# Editing a minibinder against a Leucothrix DUF11 protein

The target, a DUF11 domain-containing protein from Leucothrix, or possibly one domain of it: MQAYLVKTNAQGKEYRQPAKQTEPGQVLEYSLTYTNETKKTLSGLVVSGPIPANTKYIGRSAKTAVPSDFLVSIDGGASFEREPVRRQQKMADGQMKTVIIPAEKYTNVRWKVKQPIAALGRQLYTYRVAVK

The starting binder, 65 residues long: GEKSRLVLVTYYDENGNERTVPLSEASEEIREYIRKHYFAIVEGRDEDGEEVIVFILPEDPKLLQ

Computed backbone of the complex, before any changes:
């Protein structure tokens, strides 16, 4: 199951259910389970995915138990960097200002994995979005 | 060059079971679809130095528009 609708019960506890259709304002959790079926150890793993265009990435929502560096793109996967994405902007008065690019501008997620995965090893990666 | 690469695709069959097959077994139409409509891509290198690339297809494409 790759997409879950995230809800909160009356006690404030989160729960999720398989997503079937989406409506604006809903929170989805995308879940990637990777199993190494190559029968060999893999190393230097890079796990990436496009953020669906009808969604907004929720800042700092990416999760995995796998030792890794998490990165994002704002340019369709051409370059990746740590969140939050920062840029210098020249203001009307000529001063330079550091702006934080909103997480809704992010186009792709990426994990650079720090440890090998054994044959048949299984890894789980998640991130969350809000439906536009 | 001399180095080969293993390209795999993971998809869900008509019964909802996850399947992984070499991309070489896919039609050209399916190959074009995969390059444009993947859920995730996993890239790595095996212990023999061969590059491995796995395209993971969406279970429900409507949820990944």
């Amino acid at each position: 199951m790759q997409a879950y609708l995230v809800k909160t019960n009356a006690q404030g506890k989160e729960y999720r259910q398989p997503a079937k259709q989406t409506e604006p304002g809903q929170v989805l959790e995308y879940s990637l389970t990777y199993t190494n079926e190559t029968k060999k150890t893999l190393s230097g793993l890079v796990v990436s995915g496009p953020i669906p265009a009808n969604t907004k990435y929720i800042g700092r929502s990416a999760k995995t138990a796998v030792p890794s560096d998490f990165l994002v793109s704002i340019d369709g996967g051409a370059s990746f960097e740590r969140e939050p994405v920062r840029r210098q902007q020249k203001m009307a008065d000529g001063q330079m200002k550091t702006v934080i690019i909103p997480a809704e501008k992010y186009t792709n997620v990426r994990w650079k994995v720090k440890q090998p995965i054994a044959a048949l090893g299984r890894q789980l990666y998640t991130y969350r979005v809000a439906v536009k | 060059g001399e180095k080969s690469r293993l390209v795999l695709v993971t998809y869900y069959d008509e019964n909802g079971n996850e399947r992984t097959v070499p991309l070489s077994e896919a039609s050209e139409e399916i190959r074009e679809y995969i390059r444009k409509h993947y859920f995730a891509i996993v890239e790595g290198r095996d212990e023999d130095g061969e590059e491995v690339i796995v395209f993971i297809l969406p279970e429900d494409p409507k949820l990944l528009q």

The site centres on the edge of a target sheet. The binder's third strand runs along it, making backbone hydrogen bonds to target S43, V46 and S48, while binder side chains cover target L32, Y34 and V47. At one end, binder D46 and D48 form salt bridges with target K40. At the other, the binder's C-terminal tail lies against target Q2, A19, Y30 and P52.

The structures and the direction of every change in binding are computed, and none has been checked by measurement. Each mutant is made from, and compared with, the best design so far, which I call the parent. Edits always refer to binder residues.

## V42F and R45T

Both positions lie on the binder's third strand, where V42 rests on target Y34 and V47, and R45 bonds through its backbone to target S43. The mutant is inferior by the score. F42 adds contact with target L45 and T45 keeps the backbone bond, but binder L64 leaves target Y30. A ring may be too bulky here, though either edit could be responsible.

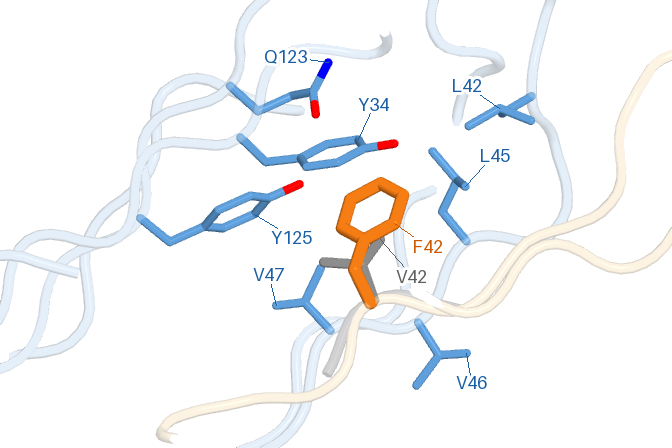
V42F near target Y34, L45 and V47, with the old side chain gray, the new one orange and target residues blue. In every panel, a dashed line is a polar contact in that particular model; some don't hold up in repeat predictions, and the text doesn't count them.

## L8R

L8, on the binder's first strand, only grazes target T38. By the score, arginine is inferior. It finds no stable partner on the target, so the contacts explain little; perhaps leucine matters to the binder's own packing.

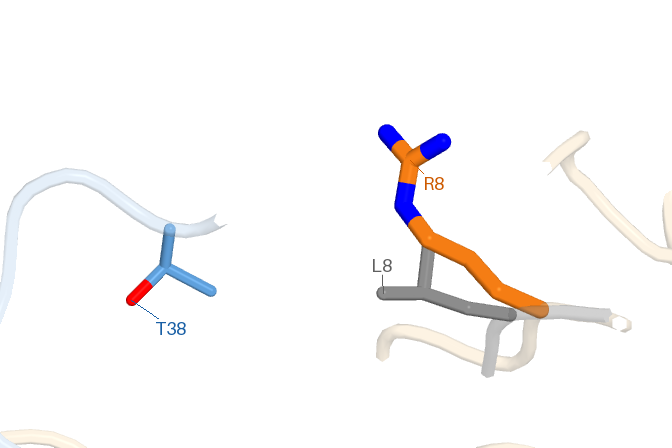
L8R beside target T38.

## I41V

I41 pairs its backbone with target S48. Removing one methylene gives an inferior score. The hydrogen bond survives, while binder L64 loses target Y30. The larger side chain may help seat the strand, but nothing local shows this.

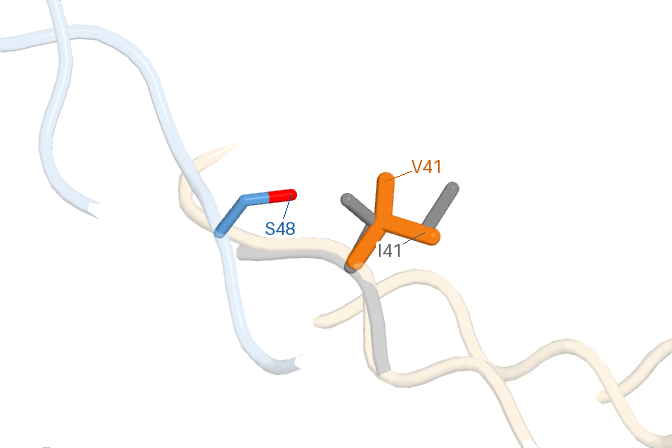
I41V beside target S48.

## L63A

In the binder's tail, L63 lies against target A19 and hydrogen-bonds to Y30 through its backbone. The alanine mutant scores as inferior. A63 merely brushes target A3 and Y30, which suggests that the tail needs a substantial side chain to hold it down.

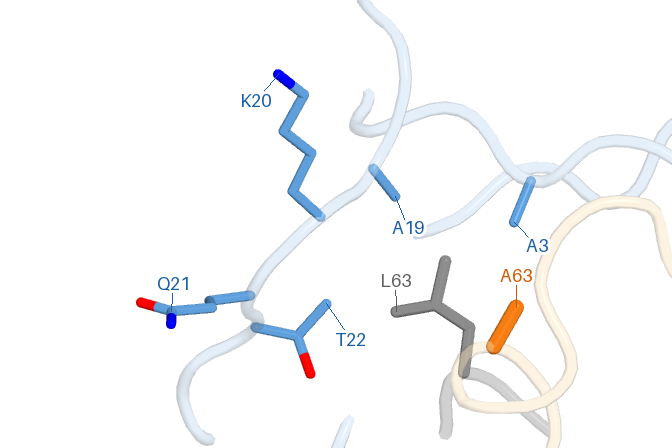
L63A near target A3, A19, K20 and Q21.

## I56L and L63Y

I56, on the binder's fourth strand, covers target L32, and L63 has its contacts with target A19 and Y30. The pair leaves the score about level. L56 shifts to target Y34, while Y63 spreads over target A3, A19 and Y30 and hydrogen-bonds to the A19 backbone. Meanwhile binder Y38 and L64 lose target P50 and Y30, respectively, so gains and losses may cancel. The starting design remains the parent.

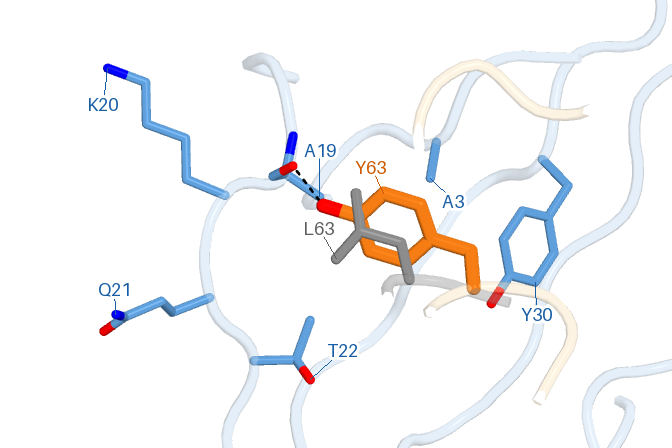
L63Y among target A3, A19 and Y30.

## F39E

F39, in the loop before the binder's third strand, touches target Q2, Y30, S31 and L32. Glutamate proves inferior by the score. It reaches only target M1, with a hydrogen bond to that residue's backbone, and binder L63 and L64 lose contacts too. A carboxylate is probably a poor replacement for a ring on this largely nonpolar patch.

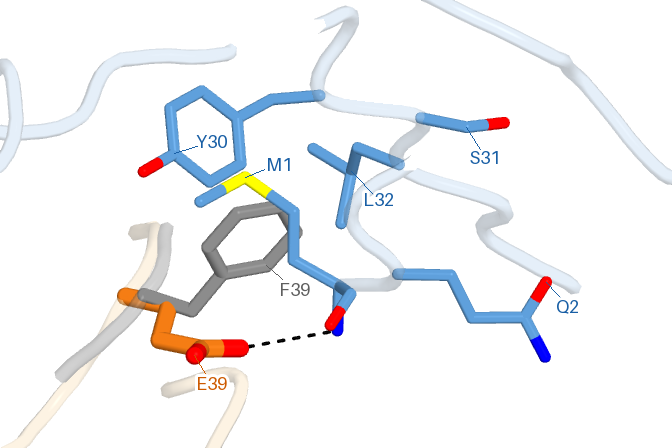
F39E with target M1, Q2, Y30 and L32.

## T20D

T20, on the binder's second strand, sits at the fringe of target E37. The score rates this mutant inferior. D20 comes up against E37, and repulsion between the two acids is the likely cost.

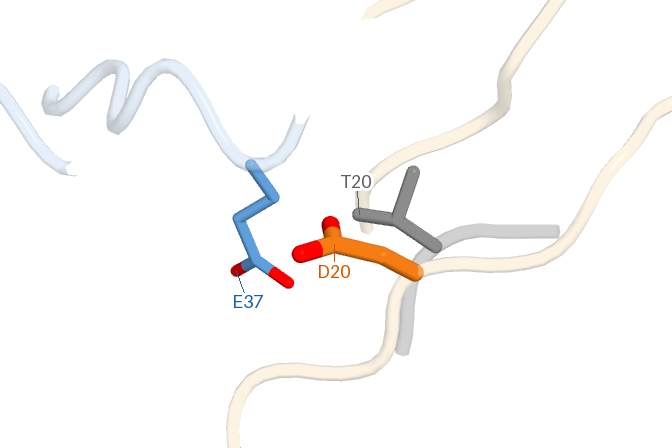
T20D beside target E37.

## T20V and V42I

Here T20, marginally touching target E37, changes along with V42, which rests on target Y34 and V47. The score hardly moves. V20 meets E37 without bringing a charge, and I42 adds target L45, although binder L63 loses its bond to target Y30. The L45 contact may be worth little, since V42 also makes it in several inferior mutants.

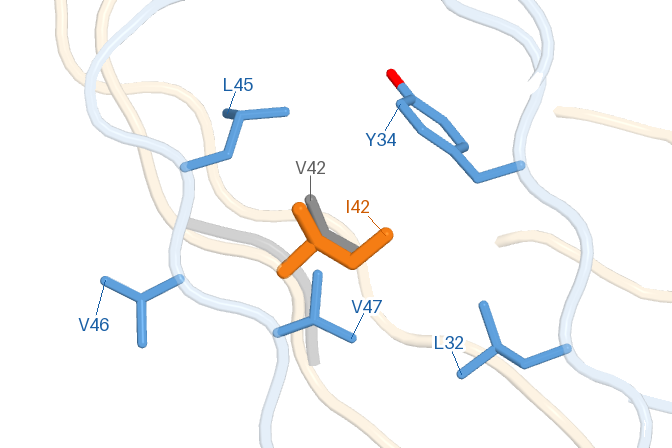
V42I near target Y34, L45 and V47.

## F39Q and I41L

The parent's F39 covers the patch around target Y30 and L32, and its I41 pairs with target S48. Together the edits are inferior by the score. L41 retains the backbone bond, but Q39 touches only target M1. As with glutamate, losing the ring is a plausible cause, though position 41 has also proved sensitive.

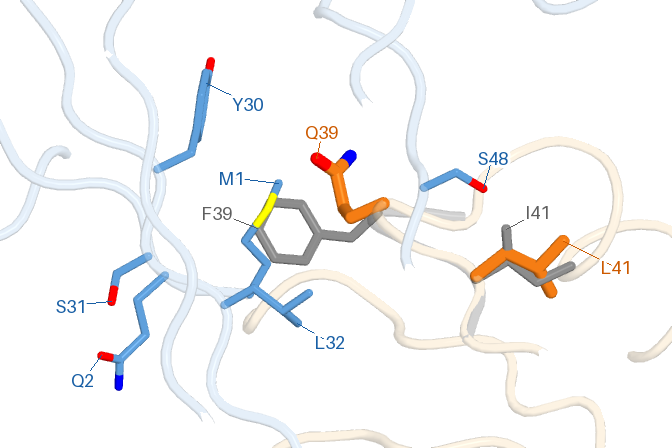
F39Q and I41L with target M1, Y30, L32 and S48.

## E43Q

E43 sits midway along the binder's third strand, bonded backbone to backbone with target V46. The amide comes out inferior by the score. That bond persists and the contacts offer no explanation, but simply removing the charge does not help.

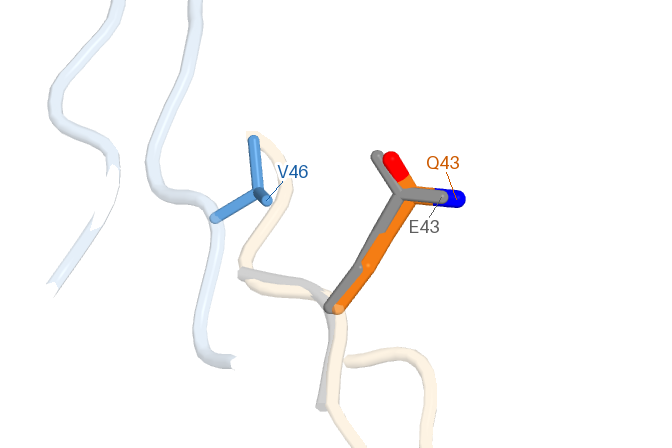
E43Q beside target V46.

## D60N and L64F

In the binder's tail, D60 just reaches target K20, and L64 lies on target Y30 and P52. This mutant is superior by the score and becomes the parent. N60 remains peripheral, whereas F64 keeps both of leucine's partners and adds target M1, Q2 and A3. Binder Y38 also gains target M1, P52 and a hydrogen bond to the P50 backbone, while binder F39 leaves target Y30. The broad ring probably ties the target's N-terminus to the Y30 patch, although the two edits cannot be credited separately.

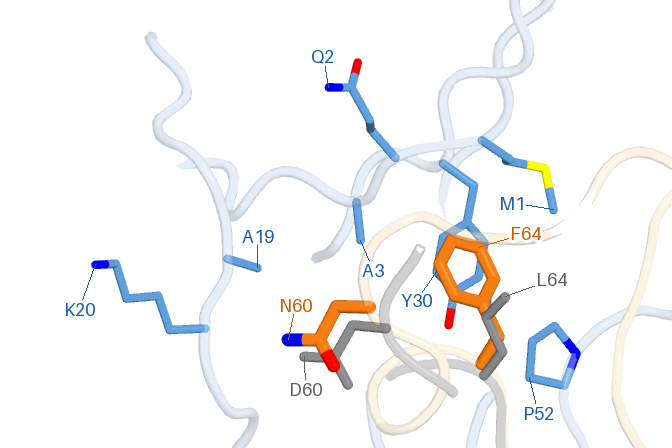
L64F and D60N with target M1, Q2, A3, K20, Y30 and P52.

## R45F

R45 still meets the target through its backbone bond to S43. Phenylalanine is neither superior nor inferior by the score, and the parent stays. F45 makes the same bond and nothing more, so the side chain seems to matter little.

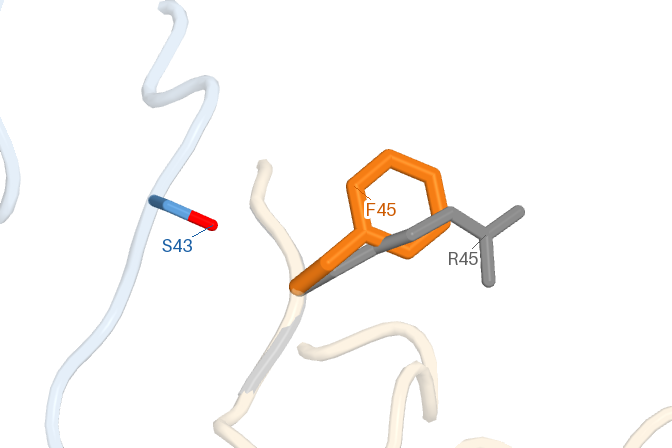
R45F beside target S43.

## Y12I and F64L

Y12, on the binder's first strand, touches target Q2, and F64 spans target M1, Q2, A3, Y30 and P52. The result is inferior by the score. I12 has no lasting target contact, L64 holds only P52, and binder Y38 gives up its recent gains. Binder F39 picks up target M1, Y30 and Y127, apparently without compensating. This supports a role for F64, with the caveat that another ring goes at the same time.

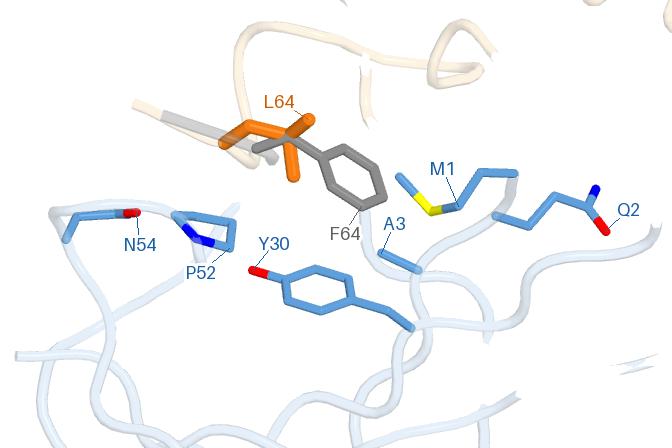
F64L with target M1, Q2, A3, Y30 and P52.

## R45Q and L63K

R45 pairs with target S43, while L63 now nestles among target A3, A19, K20 and Q21 and bonds to Y30. By the score, the mutant is far inferior. Q45 preserves the pairing, but K63 has no steady hold on the target, and binder Y38 loses several contacts. Since position 45 tolerates phenylalanine, lysine is the likelier culprit, putting a charge where a nonpolar anchor sat, near target K20.

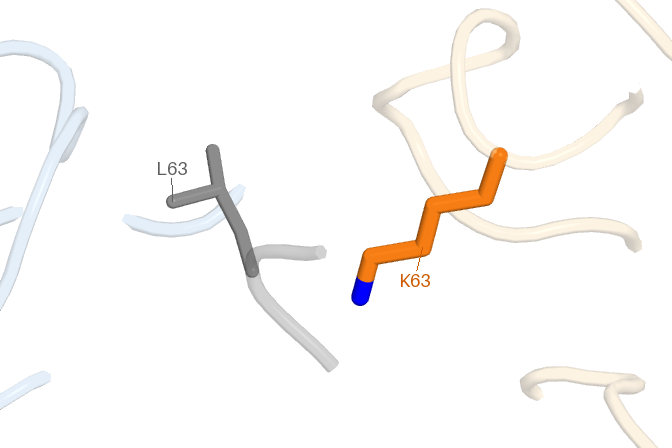
L63K, with the old binder laid onto the new pose and no target residue close enough to draw.

## E43V

E43 again has just its backbone bond to target V46. Valine is superior by the score, and this mutant is the new parent. The bond is unchanged; elsewhere, binder Y38 trades its hydrogen bond from the backbone of target P50 to that of A53, and binder N60 gains one to the target K20 backbone. Given the glutamine result, the benefit may come from valine's nonpolar character and its preference for strands.

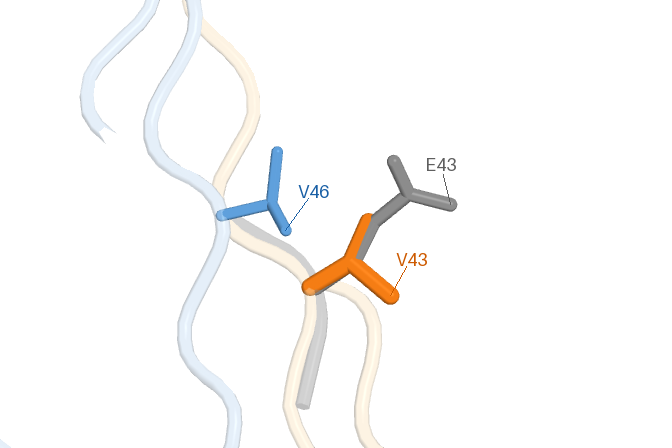
E43V beside target V46.

## Y38I and V43L

Binder Y38 lies on target P50 and P52 and bonds to the A53 backbone, while V43 pairs with target V46. The score is much the same, so neither edit is kept. I38 still covers both prolines without the hydrogen bond, and L43 maintains the pairing. Position 43 may therefore not need valine specifically.

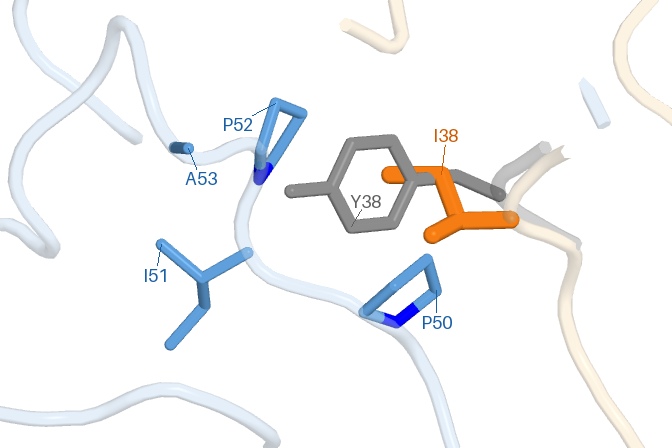
Y38I near target P50, P52 and A53.

## V43I and L57E

V43 and L57 both make backbone pairs, with target V46 and M1 respectively. The combination scores as far inferior. Both bonds remain, and losing a hydrogen bond from binder E47 to target T41 hardly accounts for the drop. I suspect the glutamate, which may disturb nonpolar packing at the base of the tail, because isoleucine is the milder change; neither is tested alone.

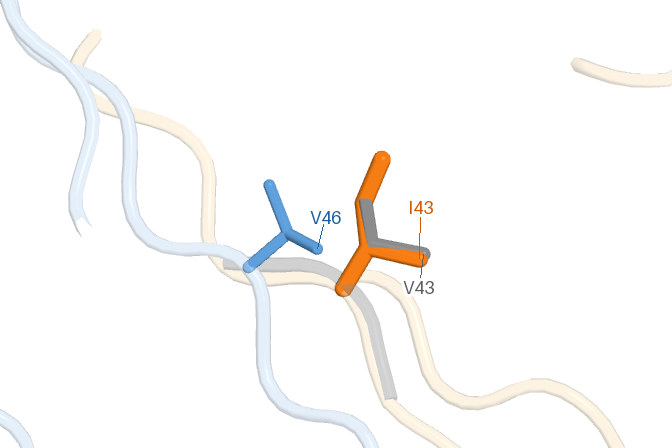
V43I beside target V46.

## Y38P

Y38 covers target P50 and P52 and hydrogen-bonds to A53. Proline scores about even with the parent, which stays. P38 touches only P50 and binder F64 loses target P52, while binder Q65 gains a backbone bond to target A53. Tyrosine appears dispensable here.

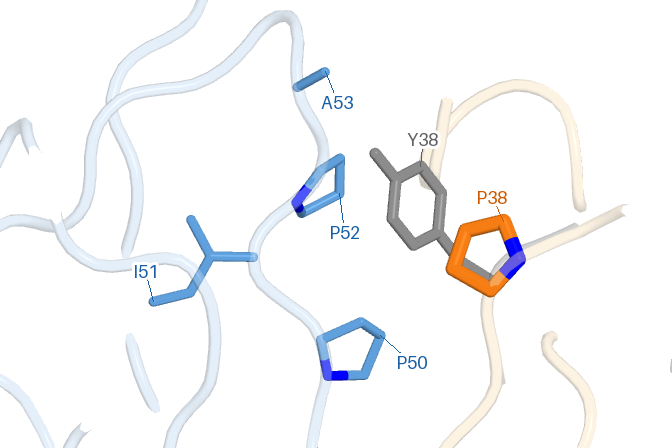
Y38P near target P50, P52 and A53.

## The final design

The best design carries E43V, D60N and L64F, and is far superior to the start by the score, with a confidently predicted interface.

Its sequence: GEKSRLVLVTYYDENGNERTVPLSEASEEIREYIRKHYFAIVVGRDEDGEEVIVFILPENPKLFQ

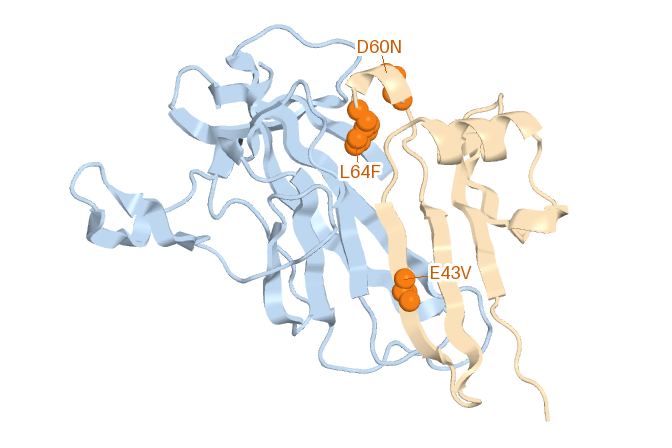
The final complex, with the target pale blue, the binder pale orange and the side chains changed from the start as orange spheres.

## What this target wants

The predictions favor a binder strand paired with target S43, V46 and S48. Along it, they favor isoleucine at binder position 41, a modest aliphatic residue at 42 and a nonpolar one such as valine at 43. Binder A40, V42, V54 and I56 cover target L32, Y34 and V47. Binder D46 and D48 meet target K40, though these salt bridges are never tested by an edit.

In the tail, the models favor a large uncharged side chain at binder position 63, against target A3 and A19, and phenylalanine at 64, bridging target M1, Y30 and P52, as found alongside N60. Binder positions 38 and 45 look permissive.

The predictions argue against shrinking binder L63, placing another acid beside target E37, or putting arginine at binder position 8. Polar replacements for binder F39 fare poorly in the starting design, although it is not among the final design's main contacts. Charges at binder positions 57 and 63 also look best avoided: each accompanies a large drop, albeit with a second edit present.